User: The target is the mannosylglycerate hydrolase MGH1-like glycoside hydrolase domain-containing protein from a Candidatus Saccharibacteria bacterium.

Target sequence: MTHHLIKVPTVATLLPLYAGTIDKERAEKLVKLLENQHAFGPAYPAPSVPTNSFWFRPKLYWQGPTWVNINWLIIEGLKQYGFKKHAEALTESTLEMVKKSGCYEYFDPLTGEPAGAANFSWTAALVIDLLKSAKSSR

Starting minibinder: PSAIERMLNRVEARIAYFRKNPPSAKELLQLIYYIDASYERFSRRMTPAELERFERLDDEFDRLATEQVRKEFAAAQ

Folding the sequences together gives this model.
């Protein structure tokens, strides 16, 4: 079962921002995907699959939902390349979901509603980190 | 004590410490990684009683971590 010939882009497309291995021009192109509400920029980014994909399912584990650990990586990448406003916006939407619903495993990227396991320790740890970063920003 | 018992005692001691000393994100991540690695290393060797204790401590840690998030949000308001 290879999907080599039929590729579904995933949020992994944005992770070169964290890796720091791409130039600024390529980083800017990835930011545009994050800005596009029909790709990786719905109300509560970043969906694990683009919202315009036939395969997008907003609450199906790996097939649409937003994951806080992935958002944390994207936020660090945005900071690394100097996209401060994008990092702040993604931090704000991430914190909003968790403040409203609790530390869930993943969230619906269209509504911010929680799904998966409750009391998810990964979400908790990374939210505490994001809260400190938000407080220390000017 | 066995390697499994030492691991369980360490997790329990870290949780007890965090109840008195609110953990940082780094401290939470370190225990998350330790618990995950410990499960991978020991799970097939745990007795039913040891597995039950491990799962109980993991659940206790999950609750501690999420309660800390609630406190952090309250303090930020």
């Amino acid at each position: 079962m290879t999907h080599h010939l039929i590729k579904v882009p995933t949020v992994a497309t944005l992770l070169p921002l964290y890796a720091g291995t791409i130039d600024k021009e390529r980083a800017e192109k990835l930011v545009k995907l994050l800005e596009n509400q029909h790709a990786f920029g719905p109300a509560y980014p970043a969906p694990s699959v683009p919202t315009n994909s036939f395969w997008f399912r907003p609450k199906l584990y790996w097939q649409g939902p937003t994951w806080v650990n992935i958002n944390w990586l994207i936020i660090e990448g945005l900071k690394q390349y100097g996209f401060k406003k994008h990092a702040e916006a993604l931090t704000e939407s991430t914190l909003e979901m968790v403040k409203k619903s609790g530390c869930y495993e993943y969230f619906d990227p269209l509504t911010g509603e929680p799904a998966g396991a409750a009391n998810f320790s990964w979400t908790a740890a990374l939210v505490i980190d994001l809260l400190k970063s938000a407080k220390s920003s000017r | 004590p066995s390697a499994i018992e030492r691991m369980l005692n360490r997790v329990e001691a870290r949780i007890a410490y965090f109840r008195k000393n609110p953990p940082s994100a780094k401290e939470l991540l370190q225990l998350i990684y330790y618990i995950d690695a410990s499960y991978e290393r020991f799970s097939r060797r745990m007795t039913p009683a040891e597995l039950e204790r491990f799962e109980r401590l993991d659940d206790e840690f999950d609750r501690l971590a999420t309660e800390q998030v609630r406190k952090e949000f309250a303090a930020a308001q």

Expert: All structures and binding effects here are computed, not measured.

User: Is F61Y with F73Q in the binder a gain-of-affinity combination?

Expert: No, predicted affinity falls sharply. Both positions are in the binder's third helix, where F61 touches target S121 and F73 lies against target L95, V98, K99, V127 and L131. The variant has no reliable placement on the target. A polar glutamine probably suits that largely hydrophobic patch poorly, though F61Y may share the blame.

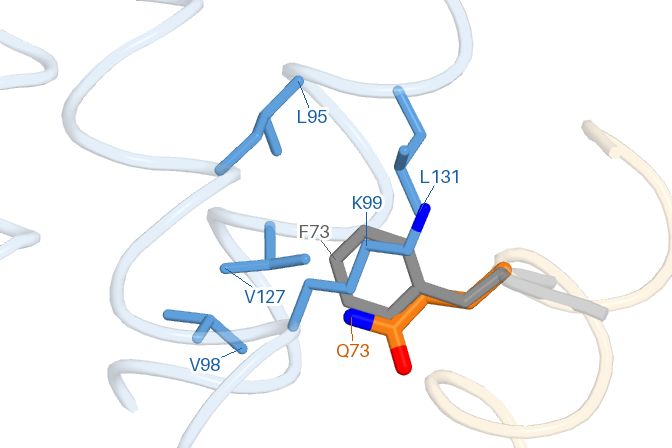
F73Q beside target L95, V98, K99, V127 and L131, with the old side chain gray, the new one orange and target residues blue. Throughout, dashed lines are the polar contacts of just the one model drawn; the text goes by what most predictions agree on, which may be fewer bonds.

User: Does T66S bind more or less avidly than the starting design?

Expert: More avidly, by prediction. Serine in this third-helix position keeps threonine's contacts with target loop residues C103 and N119, including the hydrogen bond to N119. The contacts don't explain the gain, though shedding a methyl group may ease the fit. T66S becomes the best design so far.

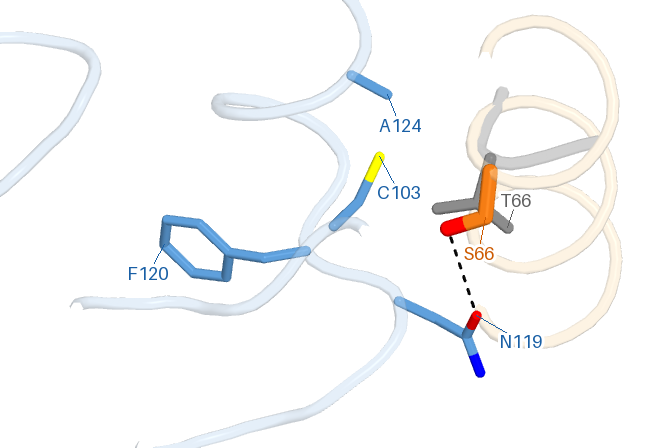
T66S with target C103, N119, F120 and A124.

User: Any binding benefit from S43G?

Expert: No predicted benefit, and no real harm. This second-helix position makes no lasting contact with the target as either serine or glycine. S43 stays.

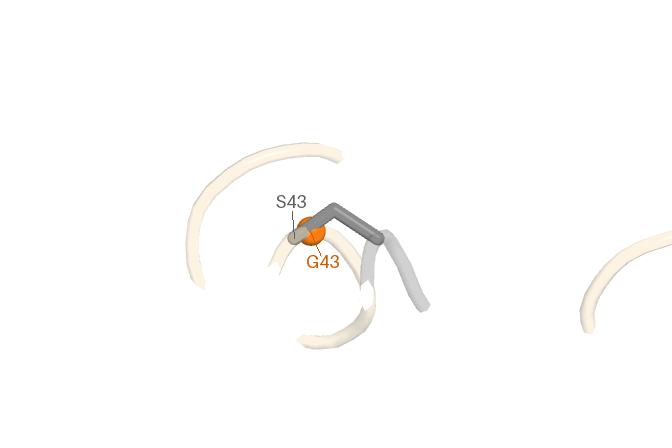
S43G, with no target residue near enough to draw.

User: Does D62Y raise affinity?

Expert: No, predicted affinity drops steeply. Binder D62, in the third helix, rests against target N119, and with tyrosine there the complex can't be modelled with confidence. The large ring may not fit beside the target's loop. D62 stays.

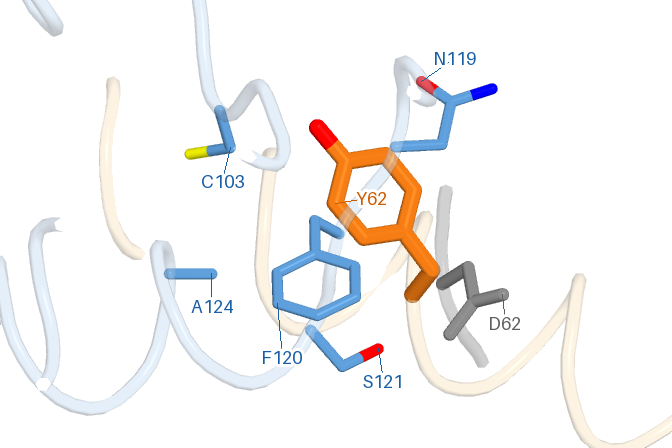
D62Y with target C103, N119, F120, S121 and A124.

User: Is D62N with F73L a tighter or weaker binder than the best design so far?

Expert: Weaker, in the prediction. N62 still touches target N119 and hydrogen-bonds to target S121, while binder Q77 gains a hydrogen bond to target K99. L73 keeps target V98, K99 and L131 but loses L95 and V127. That lost coverage may outweigh the hydrogen bonds, although this pair alone can't separate the mutations. Neither is kept.

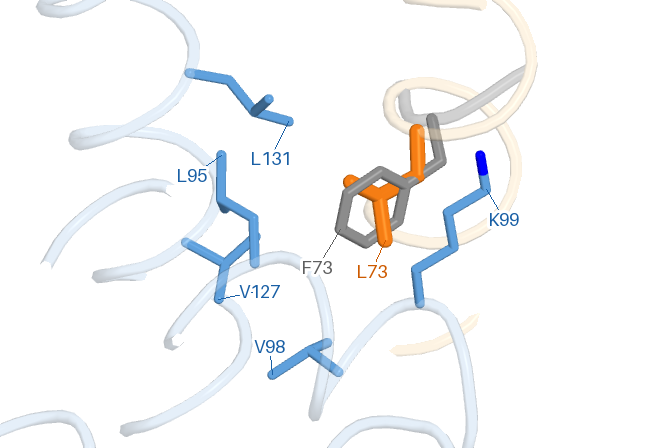
F73L with target L95, V98, K99, V127 and L131.

User: Any benefit from F73L alone?

Expert: None, it's a predicted liability. Leucine again misses target L95 and V127, so this mutation is enough to do harm without D62N. Being hydrophobic seems insufficient here, and the patch appears to need the reach of phenylalanine's ring. F73 stays.

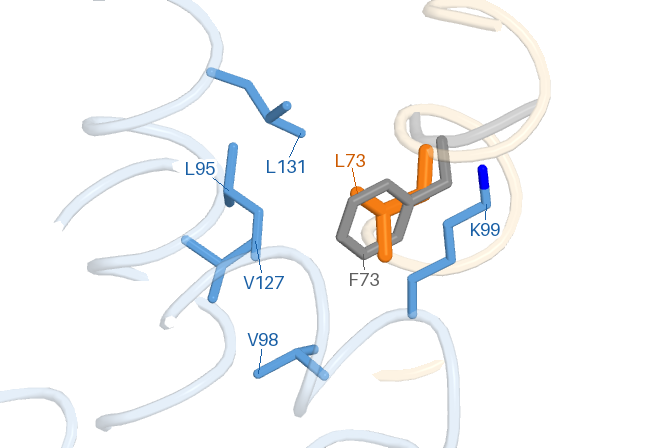
The single mutation F73L with target L95, V98, K99, V127 and L131.

User: Do V69A and R70N together increase affinity?

Expert: Yes, predicted affinity improves. In the third helix, A69 keeps valine's contacts with target A124 and I128 but gives up C103 and V127, and binder A65 now meets target S121. Position 70 has no persistent target contact before or after. A smaller residue at 69 may let the helix settle closer, but neither mutation can be credited alone. Both join T66S in the best design so far.

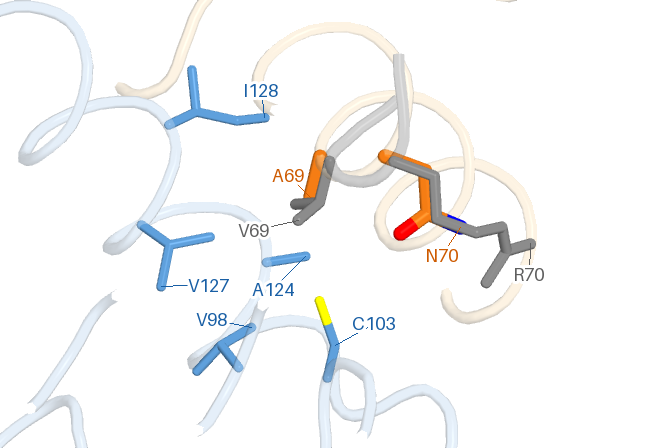
V69A and R70N with target V98, C103, A124, V127 and I128.

User: Does D62T with E72Y bind more or less avidly than that design?

Expert: Much less avidly, as modelled. T62 still touches target N119 but lacks the hydrogen bond that D62 makes to target S121 in the best design so far. Binder S66 also loses contact with N119. Further along the third helix, Y72 keeps glutamate's contact with target I128 and adds K132. A looser hold around N119 and S121 could explain the drop, though either mutation may contribute. Both are discarded.

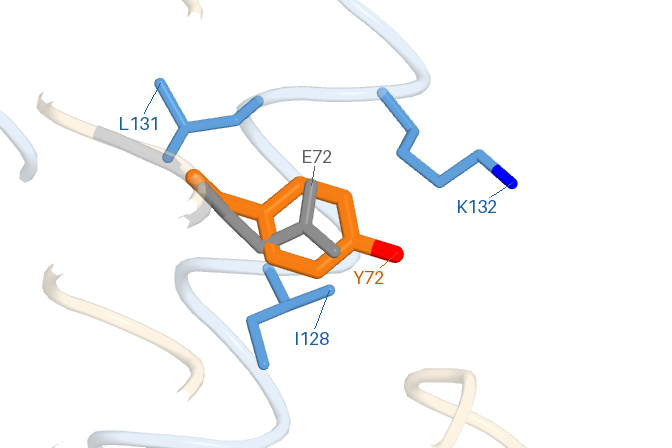
E72Y with target I128, L131 and K132.

User: Any binding benefit from F73P?

Expert: None, it's a severe predicted liability. The variant finds no dependable binding position. Proline removes the ring that covers the target's patch around L95 and V127, and it lacks the backbone NH used in helical hydrogen bonding, so it may also distort the helix's end. F73 stays.

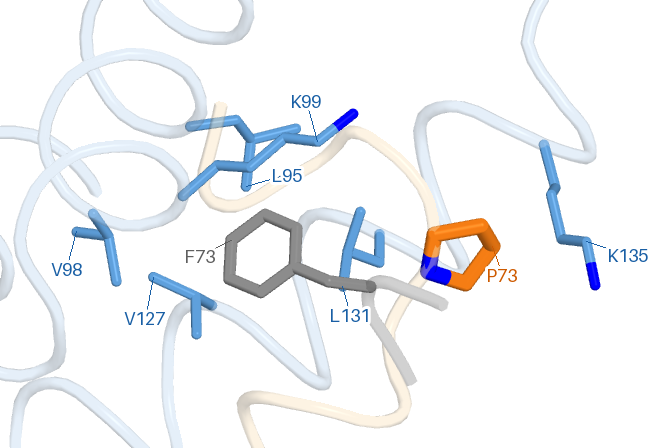
F73P, laid onto the earlier design's pose, with target L95, V98, K99, V127, L131 and K135.

User: Is I32F with R63S a gain-of-affinity pair?

Expert: No, it reduces predicted affinity. Binder I32, in the second helix, touches target S121 and W122, whereas F32 keeps only W122, and binder L29 loses W122. New hydrogen bonds, from binder Y33 to W122 and from binder D62 to the S121 backbone, don't compensate. Third-helix position 63 only grazes target N119 either way. The bulkier ring may upset the fit around W122, but its effect isn't isolated. Neither mutation is kept.

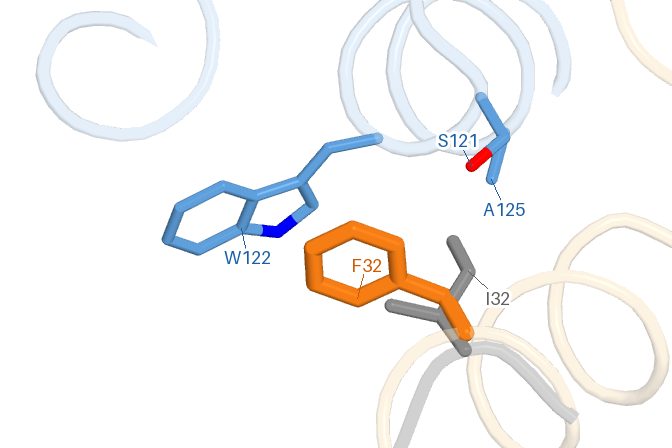
I32F with target S121, W122 and A125.

User: Does F73D bind more or less tightly than the best design so far?

Expert: Far less tightly, by prediction. Aspartate retains only target K99, losing L95, V98, V127 and L131. A short, charged side chain presumably can't replace that nonpolar coverage, even with a lysine nearby. F73 stays.

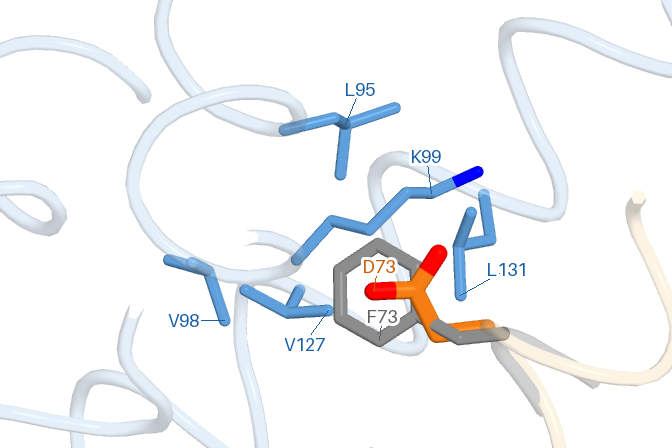
F73D with target L95, V98, K99, V127 and L131.

User: Anything to gain from R63Y?

Expert: No benefit or harm to speak of is predicted. Tyrosine, like arginine, only brushes target N119, which suggests the positive charge matters little at this edge of the interface. R63 stays.

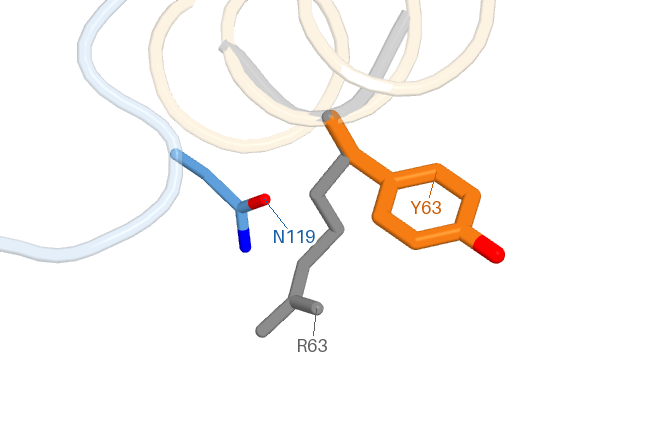
R63Y with target N119.

User: Is L28V a gain-of-affinity mutation?

Expert: No, it greatly reduces predicted affinity. Valine in this second-helix position still touches target A125, as leucine does, but binder A69 loses target I128. Valine is shorter and branches nearer the backbone, so it may alter how the two binder helices sit together on the target. L28 stays.

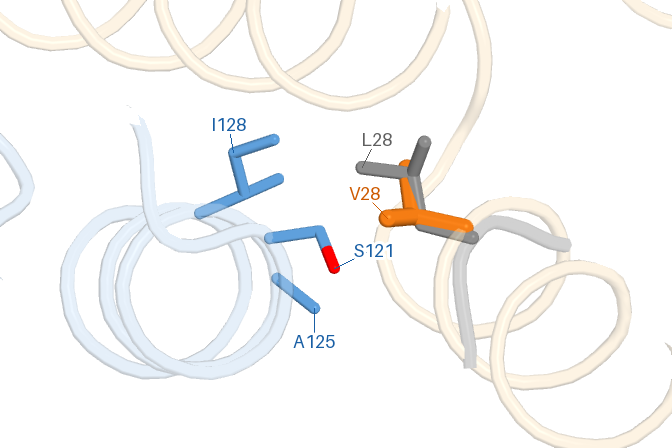
L28V with target S121, A125 and I128.

User: Does R63F bind more or less avidly than the best design so far?

Expert: About equally, in the prediction. Phenylalanine makes the same marginal contact with target N119 as arginine and tyrosine, so a ring seems to find little to engage here. R63 stays.

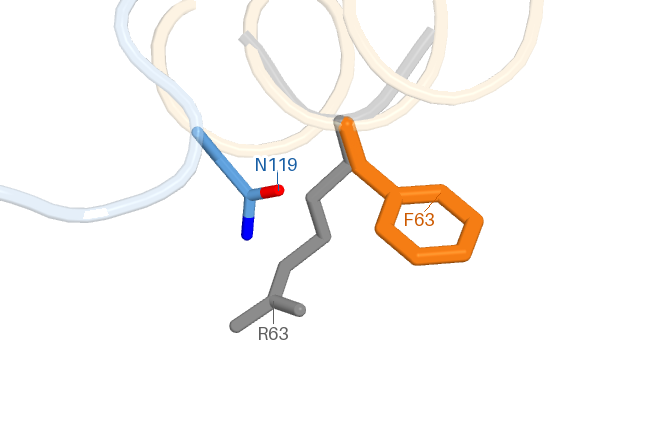
R63F with target N119.

User: Any binding benefit from I32V with A69M?

Expert: None, the pair is a major predicted liability. V32 keeps target S121 and W122. M69 adds target V98, C103 and V127 to alanine's A124 and I128, and binder E72 gains a salt bridge with target K132, but binder S66 loses C103. Despite its wider reach, methionine may prop the helix away from the target's loop, and the smaller V32 could also cost something. Neither is kept.

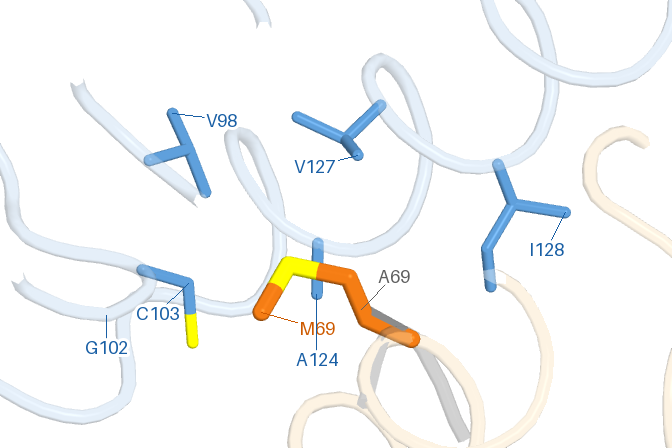
A69M with target V98, G102, C103, A124, V127 and I128.

User: Do A65L and F73D together improve affinity?

Expert: No, predicted affinity falls heavily. Binder A65 sits against target S121 and F73 covers the hydrophobic patch, but the variant has no trustworthy docked arrangement. F73D is already very damaging alone, so this says little about leucine at 65. Both are discarded.

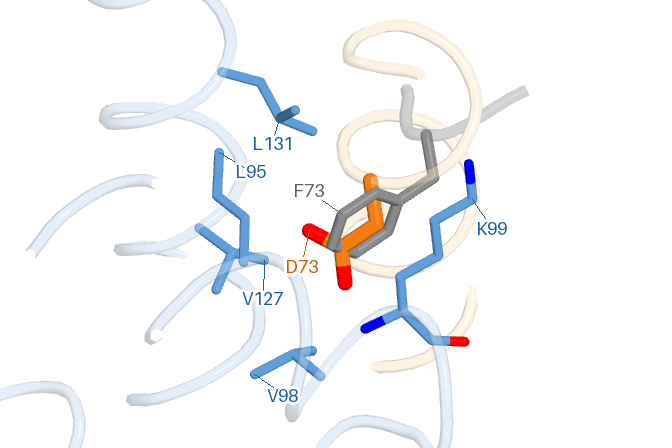
F73D, with the variant laid onto the earlier design's pose, beside target L95, V98, K99, V127 and L131.

User: Is S66M a stronger or weaker binder than the best design so far?

Expert: Much weaker, as computed. Methionine still touches target C103 and N119 but has no hydroxyl for the hydrogen bond to N119. Binder F61 loses target S121, and binder D62 loses both its N119 contact and its hydrogen bond to S121. The long side chain probably pushes this stretch of helix off the loop. S66 stays.

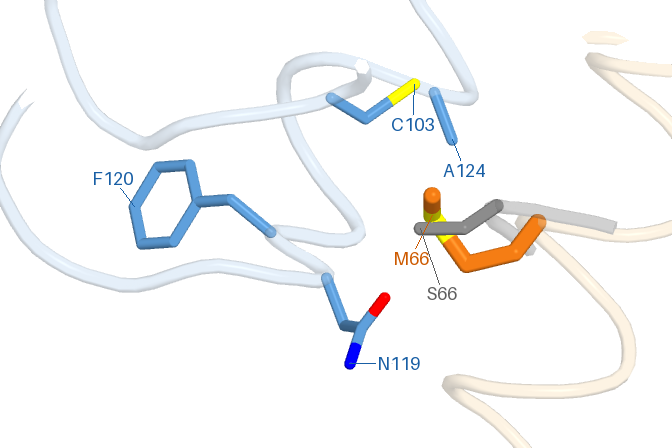
S66M with target C103, N119, F120 and A124.

User: Which design is best overall, and what does this target want from a binder?

Expert: The best carries T66S, V69A and R70N. Its predicted binding is far better than the starting design's, and its interface is modelled with confidence.

Final sequence: PSAIERMLNRVEARIAYFRKNPPSAKELLQLIYYIDASYERFSRRMTPAELERFERLDDEFDRLASEQANKEFAAAQ

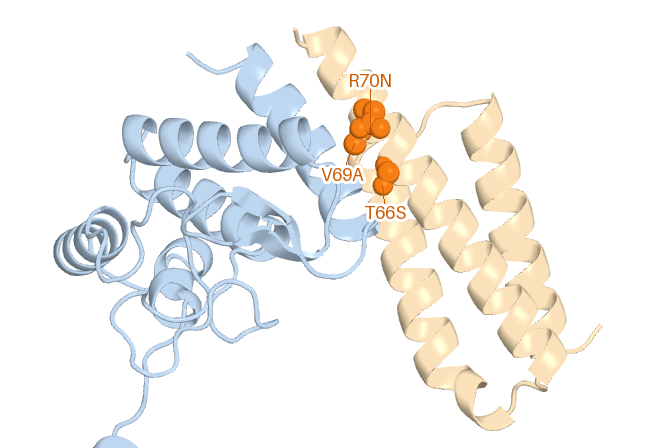
The final complex, with the target pale blue, the binder pale orange and side chains that differ from the start as orange spheres.

The predictions favor a binder that holds this target with two helices. In the second helix, A25, L28, L29, I32 and Y33 lay mostly nonpolar side chains along the target's helix from S121 to D129. Leucine is clearly preferred to valine at 28, and isoleucine looks safest at 32, though its replacements appear only in pairs.

In the third helix, the predictions favor phenylalanine at 73 to span target L95, V98, K99, V127 and L131. Beside the target's loops they favor compact polar residues, with D62 hydrogen-bonding to S121 and S66 to N119. Binder F61 and A65 also meet S121, while Q68, A69 and E72 gather around target I128. A small residue seems to suit 69, although that evidence comes from paired mutations. Positions 43 and 63 tolerate the changes tried but offer no predicted gain.

The changes to avoid, by these predictions, are bulk at 62 or 66 and probably at 69, a shorter side chain at 28, and a smaller, charged or helix-breaking residue at 73.